User: The target is a DUF4296 domain-containing protein from Ignavibacteria: MNRFSFKFLFPLLMITSYILSSCSEEEVIPEENFIHIYVDLMIAQDTTRVNPLPLDSLKEIVFTKHNITSELYDKTIAKYNSLPEAWEEFFEKAIAYLEELKTKKD

The starting binder is a nanobody: QVQLVESGGGLVQAGGSLRLSCAASGYTSGFVDMGWYRQAPGKERELVAGIRTLTGKTYYADSVKGRFTISRDNAKNTVYLQMNSLKPEDTAVYYCAARRDPLSDSYYWGQGTQVTVSS

Predicted starting complex, target first:
Amino acid sequence: MNRFSFKFLFPLLMITSYILSSCSEEEVIPEENFIHIYVDLMIAQDTTRVNPLPLDSLKEIVFTKHNITSELYDKTIAKYNSLPEAWEEFFEKAIAYLEELKTKKD
Amino acid sequence: QVQLVESGGGLVQAGGSLRLSCAASGYTSGFVDMGWYRQAPGKERELVAGIRTLTGKTYYADSVKGRFTISRDNAKNTVYLQMNSLKPEDTAVYYCAARRDPLSDSYYWGQGTQVTVSS
């Protein structure tokens, strides 16, 4: 006779569901670091007078400085693209950081 | 969900002026830049002008420098292209463009507005 009670089945299903969610989560650049990277990319592009921009060169300089990979950057972009309001909030923080840089001489 | 809507196109004689507008709706902040591209029949779409949203820096194709001016109204998320001293070779469909990823050419595009400059 099957003695697996309904009570044990429900908690097991919840645990399994939680584990699957955790296993599917992709790592992204922490927001504070991503703000610095984004602003560095924008400053690098603004100091370049050529169109089209030399994106590979700018990418290499900034990614080396922040010790990140293209894969991690692309995952982070995808996360922000999937959350419609995330770009709005992020952009406000990036502006604040850029203004902080302008008021400092360091 | 982002929509870009161009307006202000039309027919004008050489030497004339037009002002294009691009209104953005949806989640409309967080663009790296906004700007204008154009495509003439049988030609590839080409950059006309752009503006960096974080710094306000503008950039132009060599063929339009001194004649065209891009500007942005931050309060309305609207970008303008003032086109002066128009030439027949400026005839094209003008597209508003915006992007979020500074390392990508993946733009949000408007449907375009026709500009025709007659000699």

Where do they meet?

Advisor: The nanobody's three CDR loops rest on a helical target surface that mixes hydrophobic residues, such as Y38, L41, M42 and F91, with polar ones, such as Q45, D46 and E88. Numbering runs sequentially along each chain, with no antibody scheme. All structures and outcomes here are computed, not measured.

User: Binder P102, in CDR3, packs against target Y38 and L41, and its backbone hydrogen-bonds to Q45. True or false: P102->D would favor binding.

Advisor: False; it is predicted to disfavor binding strongly. No reliable pose emerges. Aspartate probably costs the loop its rigidity while putting a charge against hydrophobic side chains.

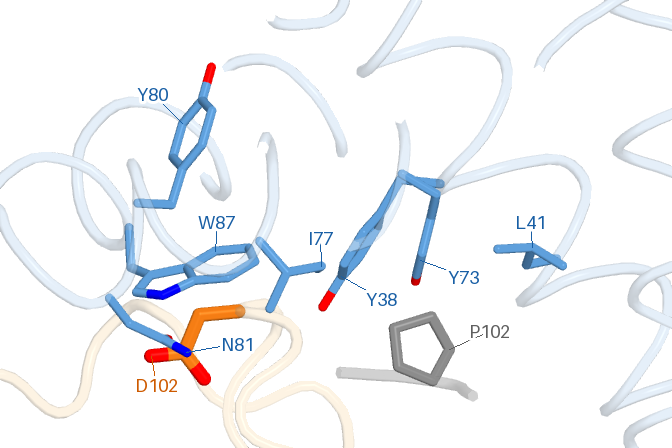
P102->D laid onto the earlier pose near target Y38 and L41, with the old side chain gray, the new one orange and target residues blue. These views use one predicted model apiece and draw its polar contacts as dashes; the discussion ignores those that don't recur across predictions.

User: What is expected of G30->P + D101->N? G30, in CDR1, grazes target Y38, W87 and F91; D101, in CDR3, contacts Y73 and I77.

Advisor: Diminished binding is predicted. P30 meets target F91, while N101 keeps the hydrogen bond to Y73 but packs only against I77. Either replacement could be responsible.

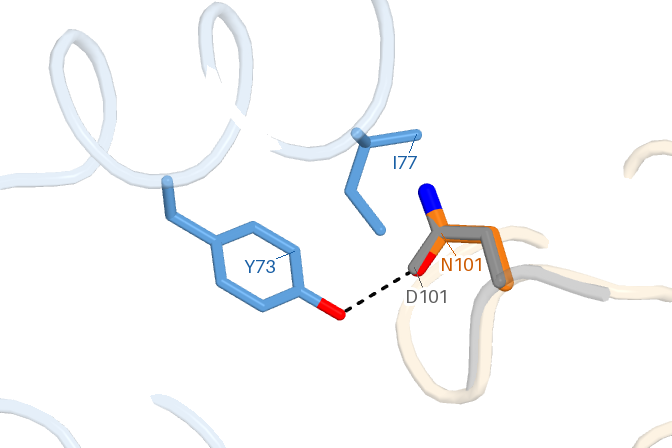
D101->N beside target Y73 and I77.

User: I'm worried Y27->P + L54->E might wreck binding. Should I be? Y27, in CDR1, lies against target P84 and E85, and L54, in CDR2, against M42, F91 and I95.

Advisor: Yes, binding is predicted to worsen. P27 touches target E88 instead, and E54 sits against I95 and L98, close to the target's E99. Charge repulsion may contribute, as may losing the tyrosine.

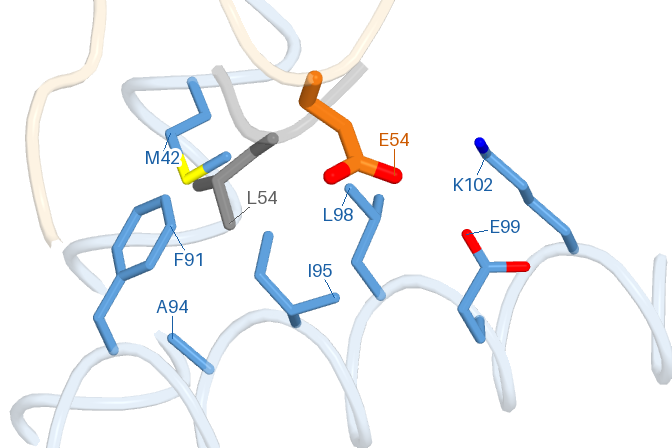
L54->E among target M42, F91, I95, L98 and E99.

User: F31, in CDR1, only brushes target F91. True or false: F31->L would favor binding.

Advisor: False; the prediction is weaker binding. L31 makes no lasting target contact. So little contact is lost that phenylalanine may instead matter for the loop's shape.

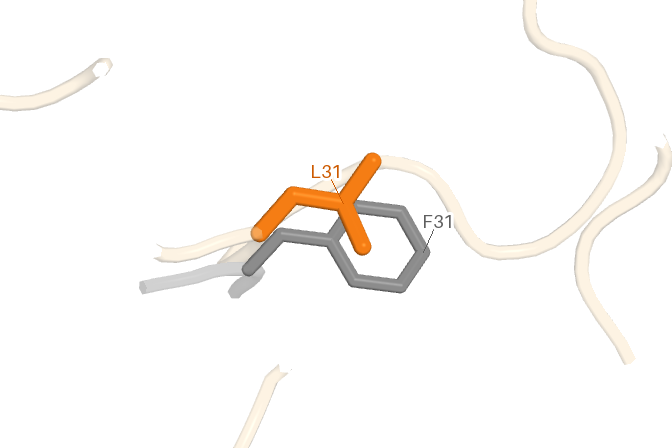
F31->L, with no target residue close enough to draw.

User: R99, in CDR3, hydrogen-bonds to target Q45. What should R99->K do?

Advisor: It is expected to leave binding about the same. K99 merely skims target Q45 and L53, while binder R52 now packs against Q45. The arginine's hydrogen bond appears dispensable.

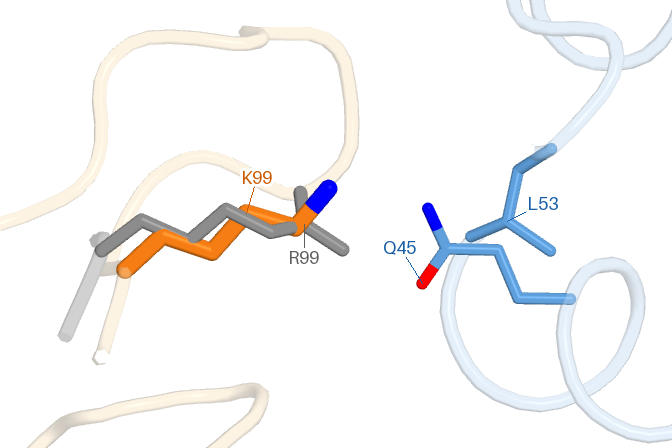
R99->K near target Q45 and L53.

User: Should I worry about F31->P, replacing that light touch on target F91?

Advisor: Yes, predicted binding worsens sharply, with no dependable pose. Proline removes the aromatic ring and restricts the backbone, which again suggests a role in shaping CDR1.

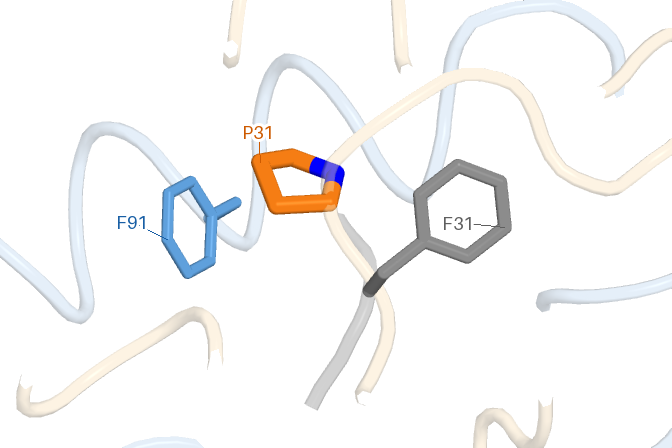
F31->P near target F91.

User: True or false: G30->L, at the glycine grazing target Y38, W87 and F91, would favor binding.

Advisor: False; it is predicted to disfavor binding. L30 does pack against target F91, but its bulk may fit poorly here.

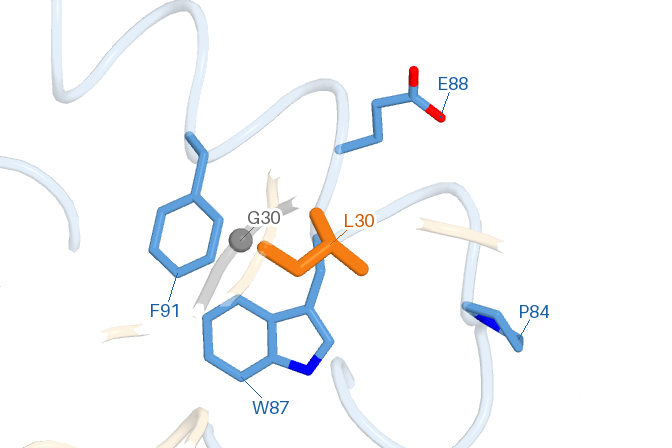
G30->L beside target W87, E88 and F91.

User: What is expected of Y59->F + P102->N? Binder Y59, in CDR2, hardly reaches target N51, while P102 contacts Y38, L41 and Q45.

Advisor: Greatly diminished binding is predicted, and the pose is uncertain. The earlier aspartate result makes proline loss the likelier cause, though Y59->F is untested alone.

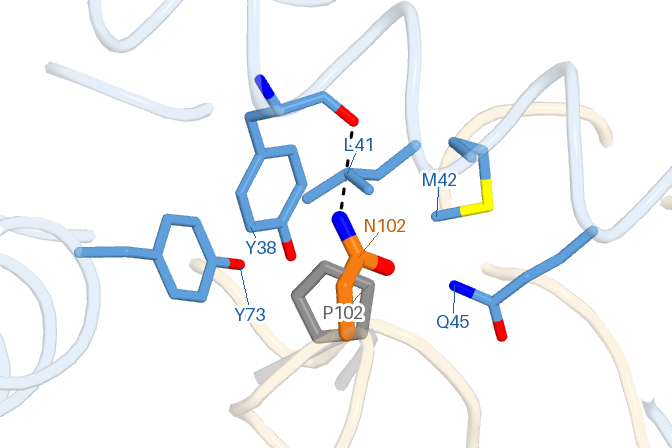
P102->N near target Y38, L41, M42 and Q45.

User: Could F31->L + K57->Y wreck binding? F31 brushes target F91; K57, in CDR2, lies against D46 and hydrogen-bonds to its backbone.

Advisor: Binding is predicted to worsen. L31 again loses contact, and Y57 shifts to target R49, packing there and bonding to its backbone. F31->L is unfavorable alone, so the tyrosine's own effect is unclear.

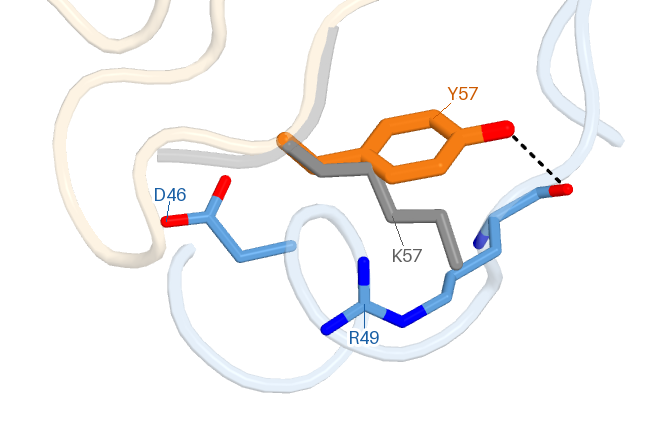
K57->Y near target D46 and R49, with the old binder laid onto the new pose.

User: R100, in CDR3, rests on target W87 and bonds to Y38 through its backbone; P102 contacts Y38, L41 and Q45. True or false: R100->D + P102->L would favor binding.

Advisor: False; predicted binding falls steeply, and no convincing pose remains. Losing proline could suffice, but the charge reversal may also hurt.

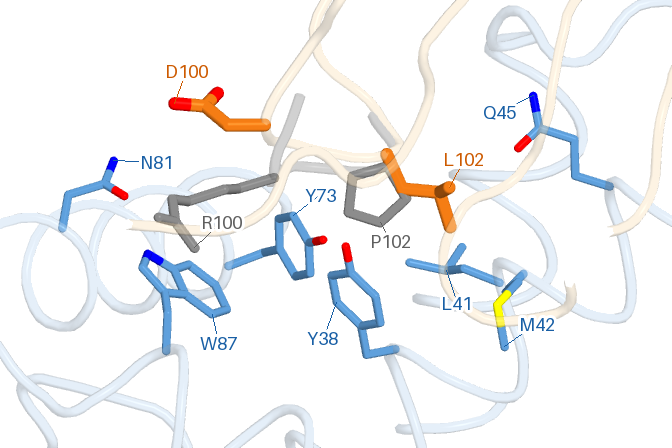
R100->D + P102->L near target Y38, L41, Q45 and W87.

User: What about G30->S, where glycine has those faint contacts with target Y38, W87 and F91?

Advisor: Binding is predicted to improve, making this the best design so far. S30 packs against target W87, E88 and F91 and hydrogen-bonds to E88 through both side chain and backbone. The backbone of binder S29 bonds to E88 too. A small hydroxyl seems to suit this acidic neighbor in a way leucine cannot.

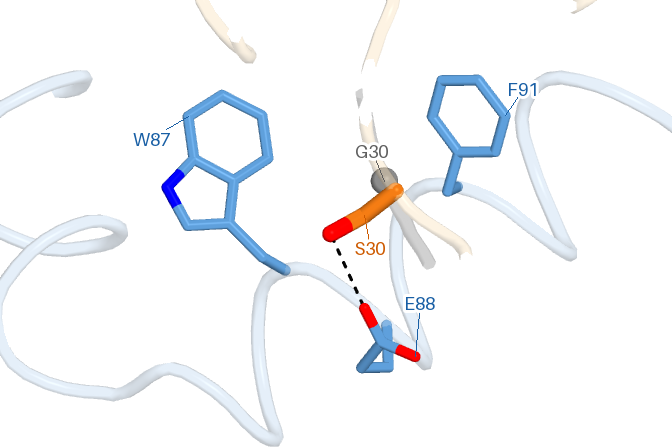
G30->S beside target W87, E88 and F91.

User: With S30 in place, should R99->K + L103->V worry me? R99 now barely reaches target Q45, and L103, in CDR3, packs against L41, L58, K59, F63 and Y73.

Advisor: No, the pair should enhance predicted binding, and both carry forward. K99 still only skims Q45, while V103 contacts target L41, L55, K59 and Y73. Binder V32 gains F91 and P102 gains M42, although T55 loses its bond to D46. Since R99->K alone was neutral earlier, the smaller valine may be letting the loops settle differently.

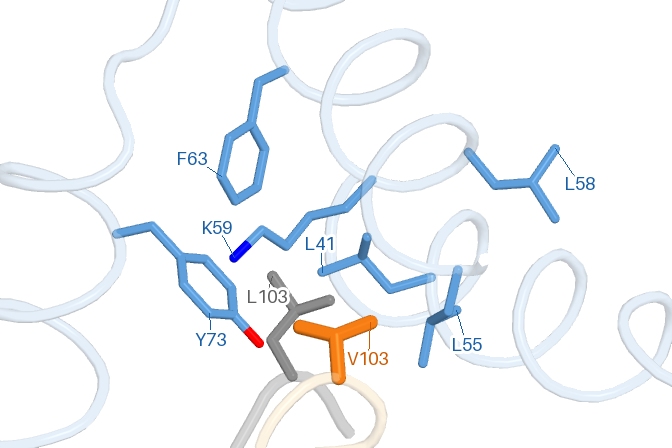
L103->V among target L41, L55, L58, K59, F63 and Y73.

User: L54 contacts target M42, F91 and I95, and K57 now just grazes D46. True or false: relative to the best design so far, L54->Q + K57->R would favor binding.

Advisor: True, by prediction, and both are kept. Q54 retains target F91 and I95, and R57 forms a salt bridge with D46 despite the like charge of R49 nearby. Binder R52 loses its own bridge to D46, but T55 bonds there again and R100 pairs with target E88. Better charge pairing may explain the gain, though neither replacement is isolated.

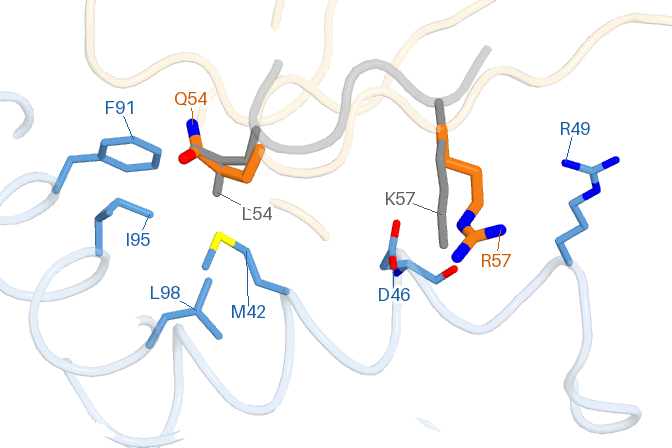
L54->Q + K57->R near target D46, R49, F91 and I95.

User: What is expected of V32->W + V103->L? V32, in CDR1, touches target M42, and V103 touches L41, L55, K59 and Y73.

Advisor: The prediction is much weaker binding. W32 reaches target Y38, L41, M42 and Q45, and L103 regains its earlier contacts. However, binder D33 loses its bond to Q45, and R57 its salt bridge with D46. Two larger side chains may crowd the interface, so more contact need not mean a better fit.

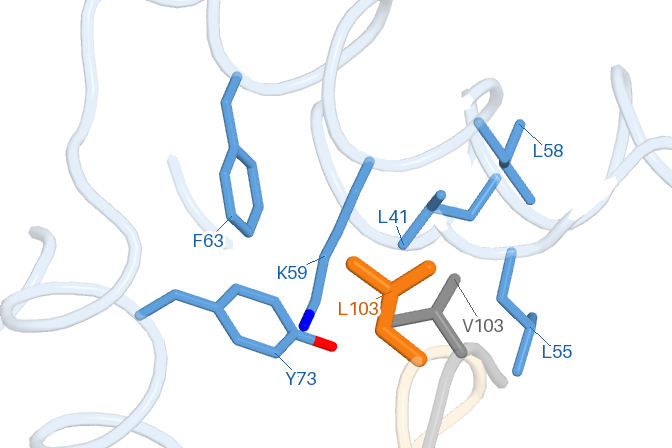
V103->L among target L41, L55, L58, K59, F63 and Y73.

User: D33, in CDR1, hydrogen-bonds to target Q45. Should I be worried about D33->W?

Advisor: Yes, binding is predicted to worsen greatly, leaving no trustworthy pose. Tryptophan probably cannot reproduce that bond and may be too large.

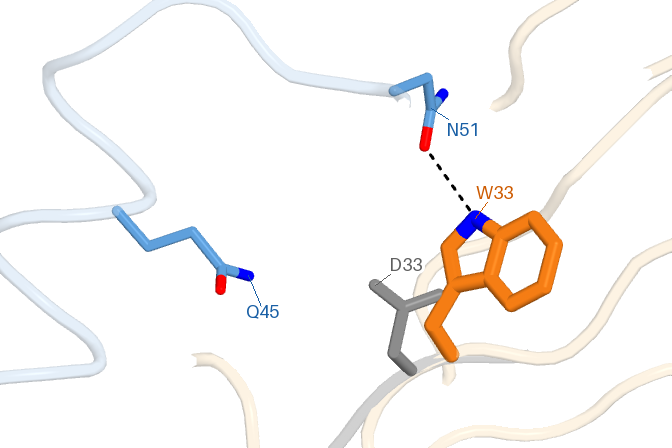
D33->W near target Q45 and N51.

User: D101 hydrogen-bonds to target Y73 and packs against it and I77. True or false: D101->Y would favor binding.

Advisor: False; it is predicted to disfavor binding heavily. The candidate has no credible pose, perhaps because a ring cannot fit where the short acid sits.

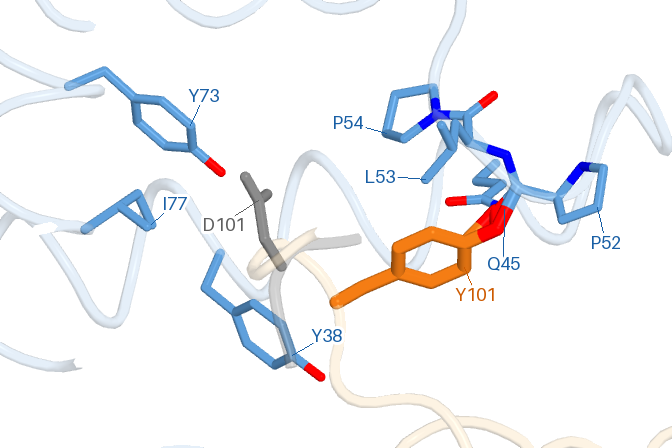
D101->Y near target Y38, Y73 and I77.

User: P102 now lies against target Y38, L41, M42 and Q45, keeping its backbone bond. What should P102->I do?

Advisor: It is expected to diminish binding severely, again without a settled pose. Hydrophobic and polar substitutes fare alike, suggesting that proline's compact ring and backbone constraint are what count.

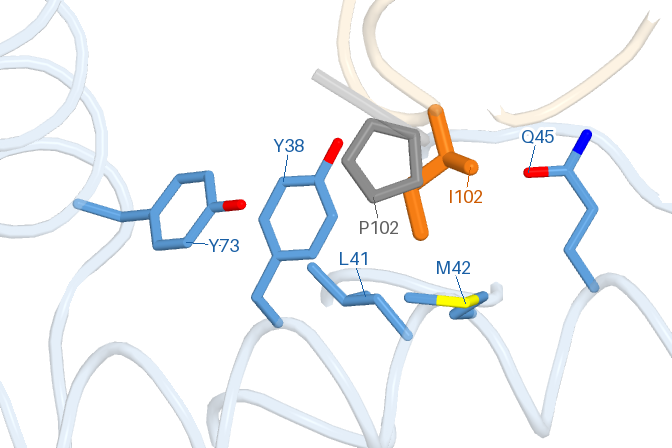
P102->I near target Y38, L41, M42 and Q45.

User: Q54 packs against target F91 and I95. Might Q54->W wreck binding?

Advisor: No, it should enhance predicted binding, and it is kept. W54 spreads across target M42, I43, D46 and L98. Binder R52 recovers its salt bridge with D46, while the T55 bond to D46 and the R100 bridge to E88 disappear. The broad ring likely covers this largely hydrophobic patch better than glutamine.

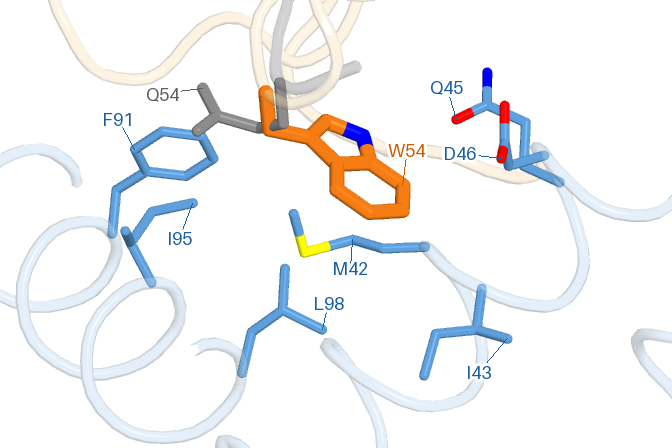
Q54->W among target M42, I43, D46, F91, I95 and L98.

User: Which design comes out best, and what does this target want?

Advisor: The best carries G30->S + L54->W + K57->R + R99->K + L103->V, with a confidently modelled interface and far better predicted binding than the start: QVQLVESGGGLVQAGGSLRLSCAASGYTSSFVDMGWYRQAPGKERELVAGIRTWTGRTYYADSVKGRFTISRDNAKNTVYLQMNSLKPEDTAVYYCAAKRDPVSDSYYWGQGTQVTVSS

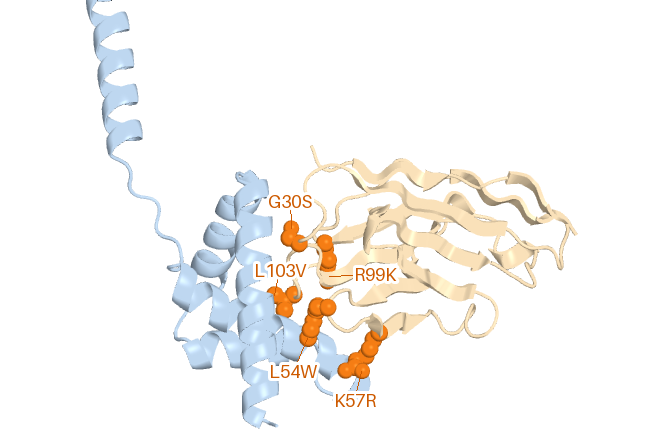
The whole final complex, with the target pale blue, the binder pale orange and side chains that differ from the start as orange spheres.

In CDR3, the predictions favor proline at 102 against target Y38, L41, M42 and Q45, flanked by aspartate at 101 bonding to Y73 and, apparently, a compact valine at 103. In CDR1, they favor serine at 30 for target E88, aspartate at 33 for Q45, and keeping phenylalanine at 31 despite its scant contact. In CDR2, they favor tryptophan at 54 over the hydrophobic patch, with arginines at 52 and 57 pairing with target D46. Binder position 99 tolerates either arginine or lysine.

They disfavor replacing P102 or F31, leucine at 30, and large aromatics at 33 or 101. Acid at 54, near target E99, and tryptophan at 32 also look risky, though each appears only alongside another replacement.